A lone tryptophan marks this site on a bacterial nitroreductase domain-containing protein, amid a surface rich in methionine and phenylalanine and dotted with charges. Our binder is a 67-residue, three-helix miniprotein. Every structure and binding effect here comes from computation, not measurement, and may be mistaken.

Target sequence: MSLAELIRGRRTIRSFNQTPVARELVAELLQQAAGLYPSAEDAVWRCIYAGTPESRGRLADYMMEHMTGSRLGKWMPGKMIELFKKRFTGIPGHVVVIAGTGPDRQASDRNYAAVCSILQNFQLLGWERQLGMLWDTEPMMQSEDFYERLGIRENERFVGVLHLGYYNKAPRGRARTSAEKKWTVYAGS

Starting binder: MTDKERVMKNFETLRELILEILADPDNEDKAYRVMYGSHRVVEIARKLGMPEVFKAFDKLKKEAESD

Structure prediction before any mutation:
């Protein structure tokens, strides 16, 4: 399979089956994605992995504590909250990704972009092994309470949670926007 | 359609989905869509000053939990 075929073929997976995911495979793919030598030394980041039923449940509880204390949690039917938690806990693995911040916005954005690049590689390497992923950055997860439970420090920023697992069916591909619509060439005078 | 009318239309769509999921729990995959969509509707309603949206969600919760 060519690189272009891998990239073109990768899909975000939102429905995972119950096949267990080996923690060691996840660690291996993260190490490969980071390119452990030179590029890994430049990026400042860390991950928290929740791959056991107990740790997945704890992560779900941290998310639900914020939601139950928010306006949404106050008036959402309890059964809906239970179904959301059940689905979150049922996903075989969660990789919480945290990036370091720098002394200014430019340094912080540079590091964040490096981390996002590593995560894109991680998704492609996983896809090559039939491991599907969803990179979740929804605003509902972006709260001080959740960050505090995760131990996110003042010099760190939440990047997202990568949900991962094996899948039975991949969604169809979609047409992509041409790069020509995103490009402006500055002409000389 | 005004922004407030759009918010109310989005609420009614979410209300129907919530009731559908509660009637058939095997639809748990849709729970993510409903939770994220409801969060978005609540945030927009807060910015637009629409307390009727919060009252409508509260009524929905009471109806769902009394059955």

The binder's second helix supplies most of the starting contacts, while its first lies against the target's Met80 and its third against that tryptophan, Trp75. Each step mutates the current lead, the best binder so far, and is judged against it.

We begin with histidine 39 to tyrosine and lysine 61 to tyrosine, and predicted affinity is essentially unchanged. On the second helix, Tyr39 keeps the histidine's contacts with the target's Leu72, Pro139 and Met140, reaches Met67 and hydrogen-bonds to His66. On the third, Tyr61 still meets the target's Trp75 but loses the lysine's contact with Met76 and its hydrogen bond to the Lys74 backbone. Gain and loss may cancel.

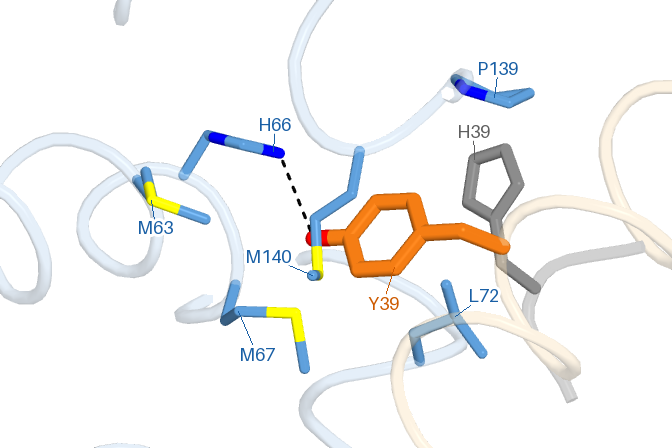
Histidine 39 to tyrosine near the target's His66, Met67 and Leu72, with the old side chain gray, the new one orange and target residues blue. Dashes in these pictures mark polar contacts in a single prediction; the text follows the consensus of the predictions, so the two can differ.

With isoleucine 18 to leucine and glutamate 28 to tryptophan, the design is predicted to bind far worse. Ile18, on the first helix, touched the target's Met76 and Met80; Glu28, on the second, formed a salt bridge with its Lys86. Tryptophan cannot supply that charge, but the variant has no reliable placement, and we cannot separate the two mutations.

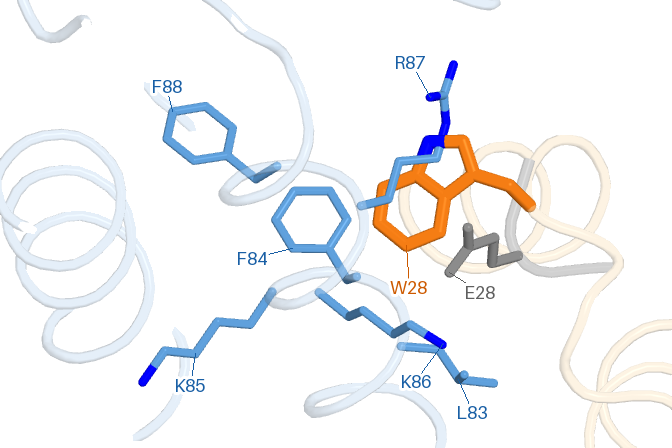
Glutamate 28 to tryptophan, overlaid on the earlier design's pose, near the target's Lys86 and Arg87.

Valine 42 to glutamine is strongly disfavored by the calculation. The valine, on the second helix, rested against the target's Trp75, and the variant cannot be positioned with confidence. A longer, polar side chain probably suits that ring poorly.

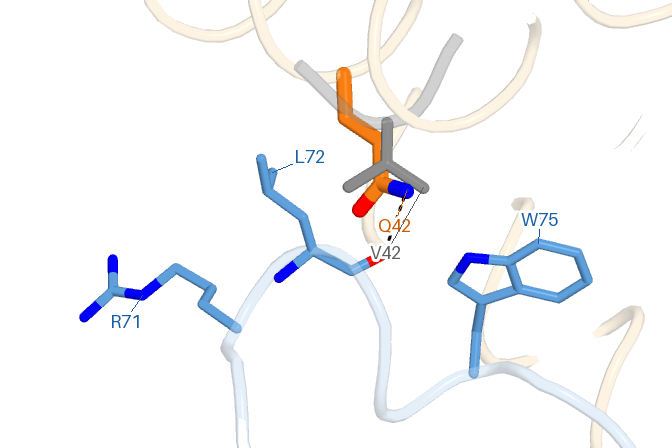
Valine 42 to glutamine beside the target's Leu72 and Trp75.

Next comes histidine 39 to tyrosine alone, and predicted affinity rises. The larger ring again keeps the target's Leu72, Pro139 and Met140 and hydrogen-bonds to His66. This variant becomes the current lead. Notice the implication for our first step: replacing the binder's Lys61 apparently erased this benefit.

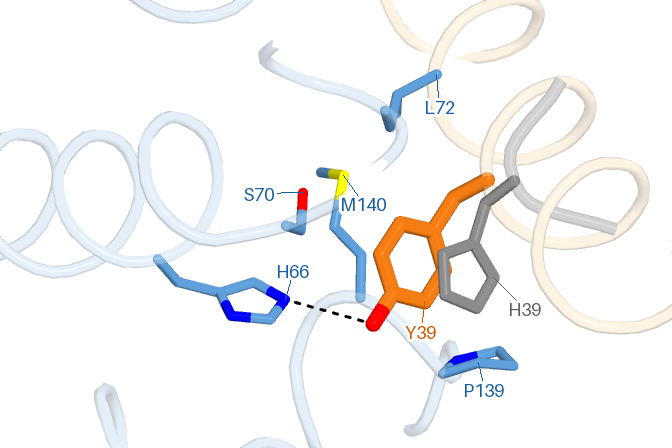
Histidine 39 to tyrosine among the target's His66, Leu72, Pro139 and Met140.

Tyrosine 39 to phenylalanine is expected to give a stronger binder still. Removing the hydroxyl removes the hydrogen bond to the target's His66, and the ring now sits against Met67, Leu72 and Met140. We infer that nonpolar contact matters more here than that bond. Phe39 is carried forward.

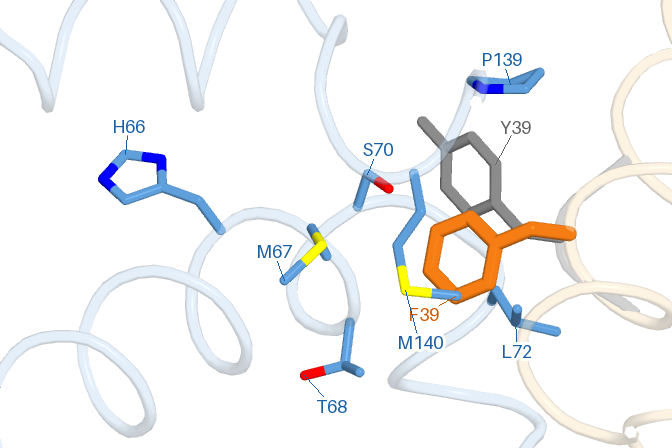
Tyrosine 39 to phenylalanine near the target's His66, Met67, Leu72 and Met140.

For glutamate 28 to glutamine, predicted affinity falls sharply. The salt bridge to the target's Lys86 disappears, and the glutamine only grazes Lys86 and Arg87. Because the two side chains are nearly the same shape, the lost negative charge is the likely cause.

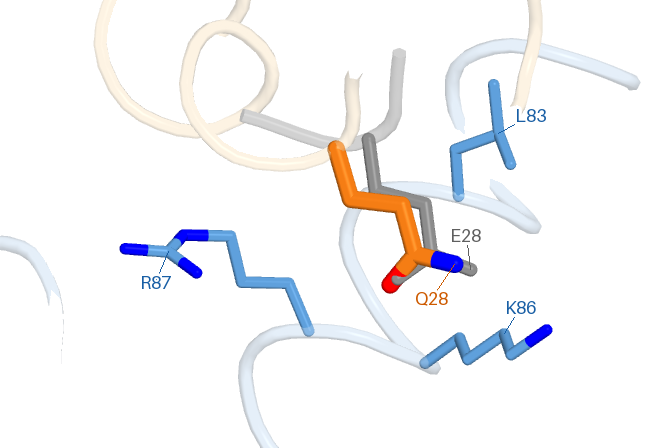
Glutamate 28 to glutamine by the target's Lys86 and Arg87.

Tyrosine 32 to phenylalanine, together with tyrosine 36 to tryptophan, is predicted to bind much worse. Both sit on the second helix. Tyr32 lay against the target's Phe84, Arg87 and Phe88, while Tyr36 touched Phe84, Glu138 and Met140 and hydrogen-bonded to Asp136. No dependable complex emerges. Lost hydroxyls or added bulk could be responsible, and neither mutation can be singled out.

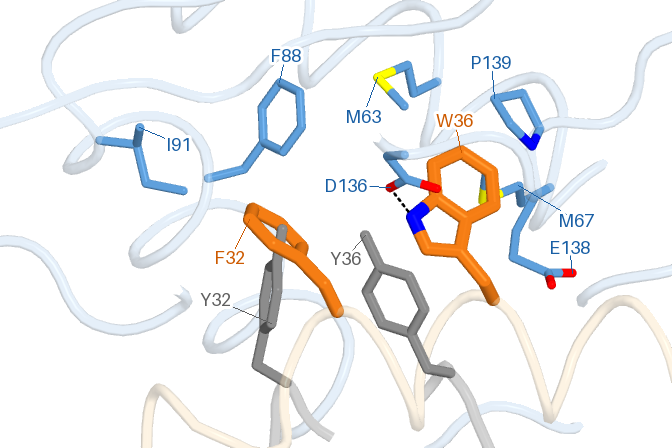
Tyrosine 32 to phenylalanine and tyrosine 36 to tryptophan near the target's Phe88, Asp136 and Glu138.

Changing alanine 31 to threonine gives what is expected to be a far weaker binder. The alanine touched the target's Met80 and Leu83; threonine meets Leu83 and Phe84, and the salt bridge from the binder's Glu28 to the target's Lys86 is lost. A branched side chain may crowd this spot and shift the second helix.

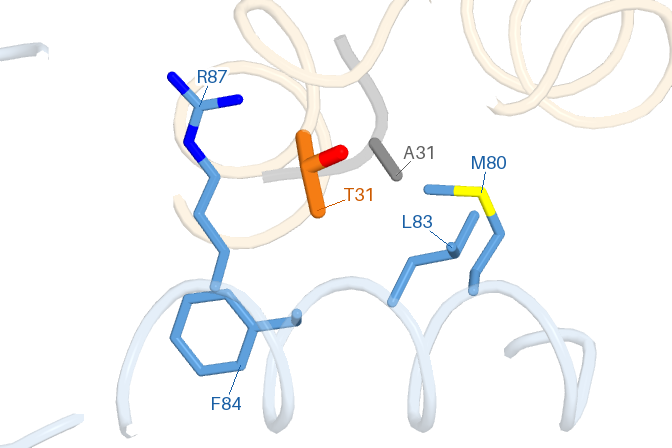
Alanine 31 to threonine among the target's Met80, Leu83 and Phe84.

The calculation heavily disfavors isoleucine 21 to aspartate combined with glutamate 28 to leucine. Ile21, on the first helix, covered the target's Met80, and Glu28 paired with its Lys86. The new arrangement is uncertain, but the pair would put a charge by a nonpolar group while removing one from a salt bridge. Either could hurt.

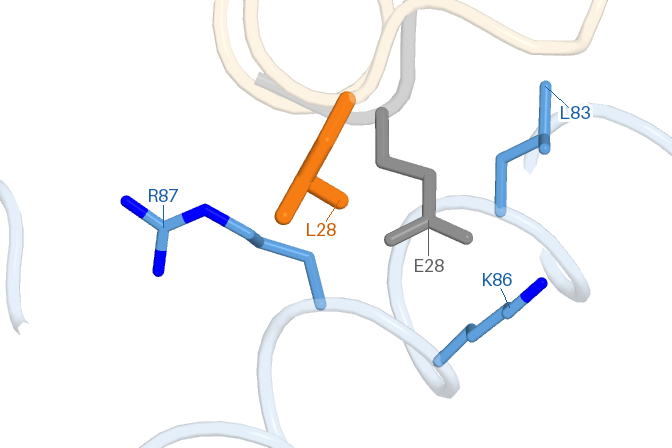
Glutamate 28 to leucine, overlaid on the earlier design's pose, near the target's Leu83, Lys86 and Arg87.

Arginine 40 to leucine is predicted to bind worse. In the current lead, this second-helix arginine forms a salt bridge with the target's Glu138, whereas leucine makes no lasting contact. The position seems to need reach and positive charge.

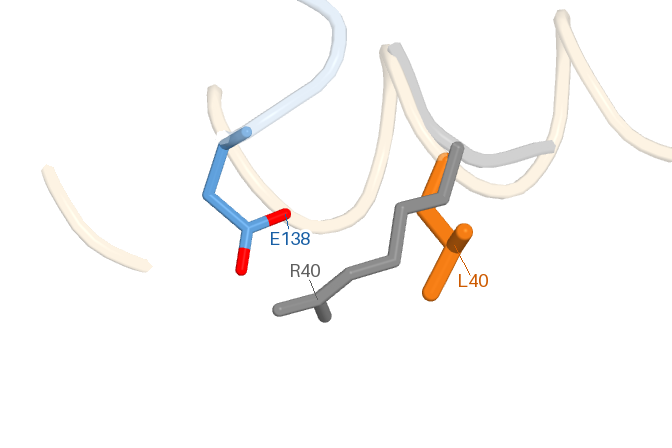
Arginine 40 to leucine opposite the target's Glu138.

Now take serine 38 to valine with phenylalanine 54 to isoleucine: predicted affinity rises. On the second helix, Ser38 touched the target's Leu72, while Val38 contacts Trp75 and Met76. On the third, Ile54 meets the target's Trp75 as the phenylalanine did. Trading a hydroxyl for nonpolar surface plausibly helps, although neither mutation is tested alone. Both enter the current lead.

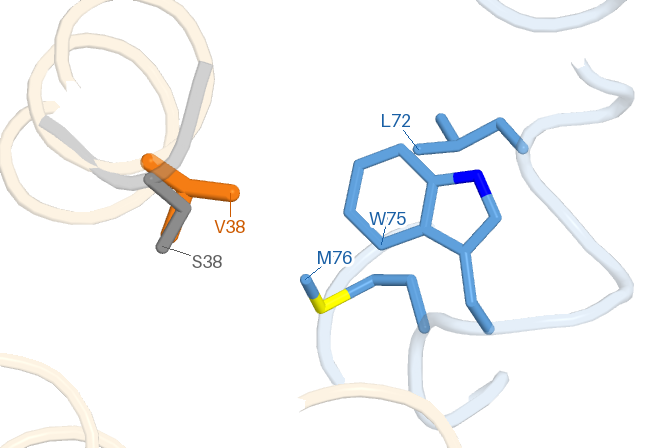
Serine 38 to valine beside the target's Leu72, Trp75 and Met76.

Phenylalanine 39 to methionine leaves predicted affinity about level. Methionine keeps the target's Met67, Pro139 and Met140, exchanging Met64 and Leu72 for His66 and Trp75. This pocket appears to want hydrophobic bulk without requiring a ring. The current lead retains Phe39.

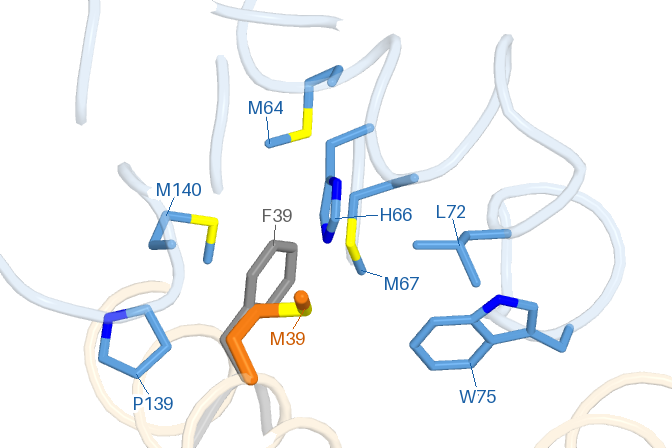
Phenylalanine 39 to methionine among the target's Met67, Leu72, Trp75 and Met140.

After methionine 35 to leucine, predicted affinity falls steeply. Met35, midway along the second helix, touched the target's Leu72, Met76, Met80 and Phe84. Leucine keeps Met76 and Phe84 but swaps the others for Met67 and Met140. Both side chains are hydrophobic, so methionine's flexible, unbranched shape is probably what counts.

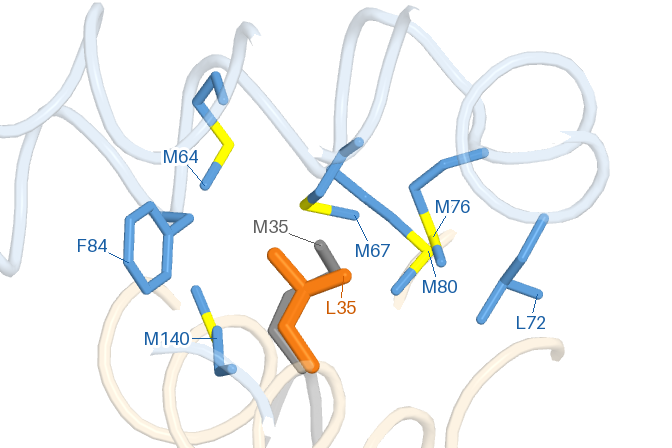
Methionine 35 to leucine among the target's Leu72, Met76, Met80 and Phe84.

Tyrosine 32 to aspartate plus methionine 35 to isoleucine is also expected to make a much weaker binder. The modelled complex is too uncertain to read new contacts. Aspartate removes the ring that met the target's Phe84 and Phe88, and isoleucine brings branching beside its Met76 and Met80. Their separate effects are unknown.

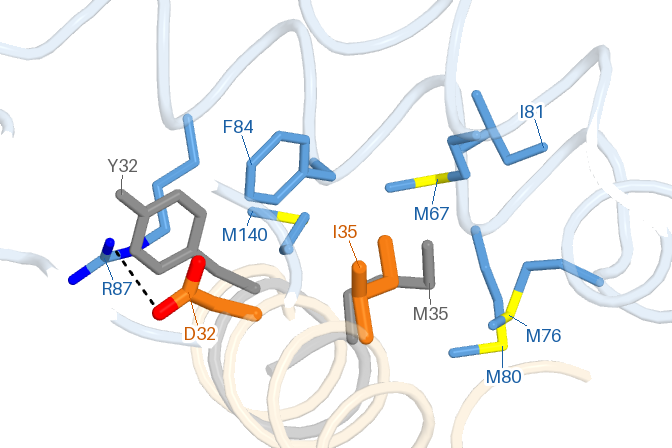
Tyrosine 32 to aspartate and methionine 35 to isoleucine near the target's Met76, Met80, Phe84 and Arg87.

Leucine 22 to tryptophan is markedly disfavored by the calculation. On the first helix, leucine touched the target's Pro77, Lys79 and Met80; tryptophan retains only Pro77. The binder's Val42 also loses the target's Trp75, suggesting that the bulky ring disturbs the wider fit.

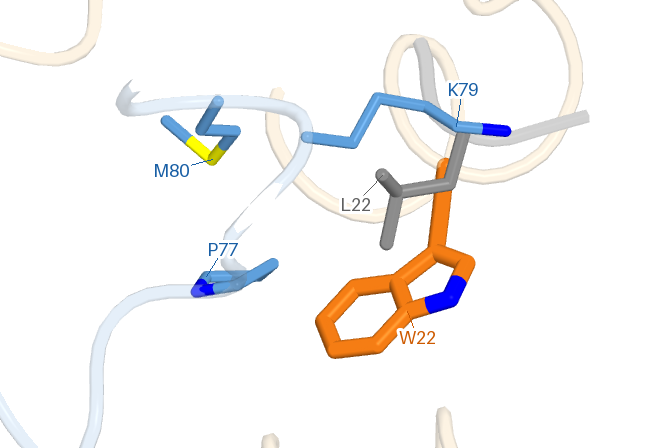
Leucine 22 to tryptophan by the target's Pro77, Lys79 and Met80.

The best design overall therefore carries serine 38 to valine, histidine 39 to phenylalanine and phenylalanine 54 to isoleucine. It has a confidently modelled interface and is predicted to bind far better than the start.

Final binder: MTDKERVMKNFETLRELILEILADPDNEDKAYRVMYGVFRVVEIARKLGMPEVIKAFDKLKKEAESD

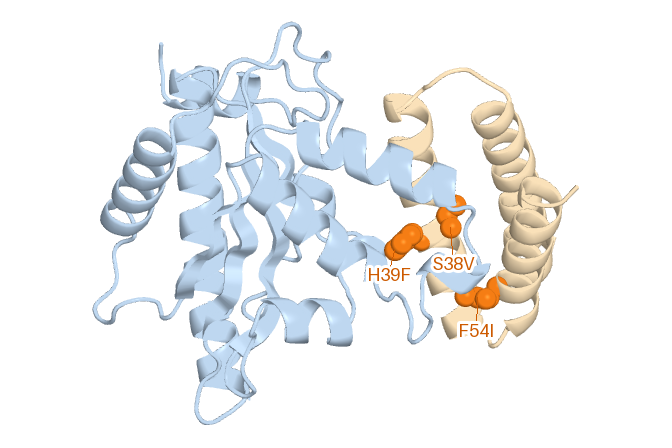
The final complex, with the target pale blue, the binder pale orange and side chains that differ from the start as orange spheres.

What does this target want? The predictions favor a closely fitted nonpolar center on the binder's second helix: small alanine at 31, flexible methionine at 35, and phenylalanine or methionine at 39, facing the target's Met67 and Met140. They favor the binder's Val42, and Val38 and Ile54 as a pair, around the target's Trp75, with Leu22 against its Met80. The binder's Ile18, Ile21, Tyr32 and Tyr36 look worth keeping, though each was changed only alongside another residue.

Around that center, the predictions favor an acid at binder position 28 for the target's Lys86, a long basic side chain at 40 for its Glu138, and lysine at 61 to reach the backbone near its Trp75. They disfavor neutralizing those charges, adding bulk at binder position 22 or 31, branching at 35, and placing a long polar side chain at 42.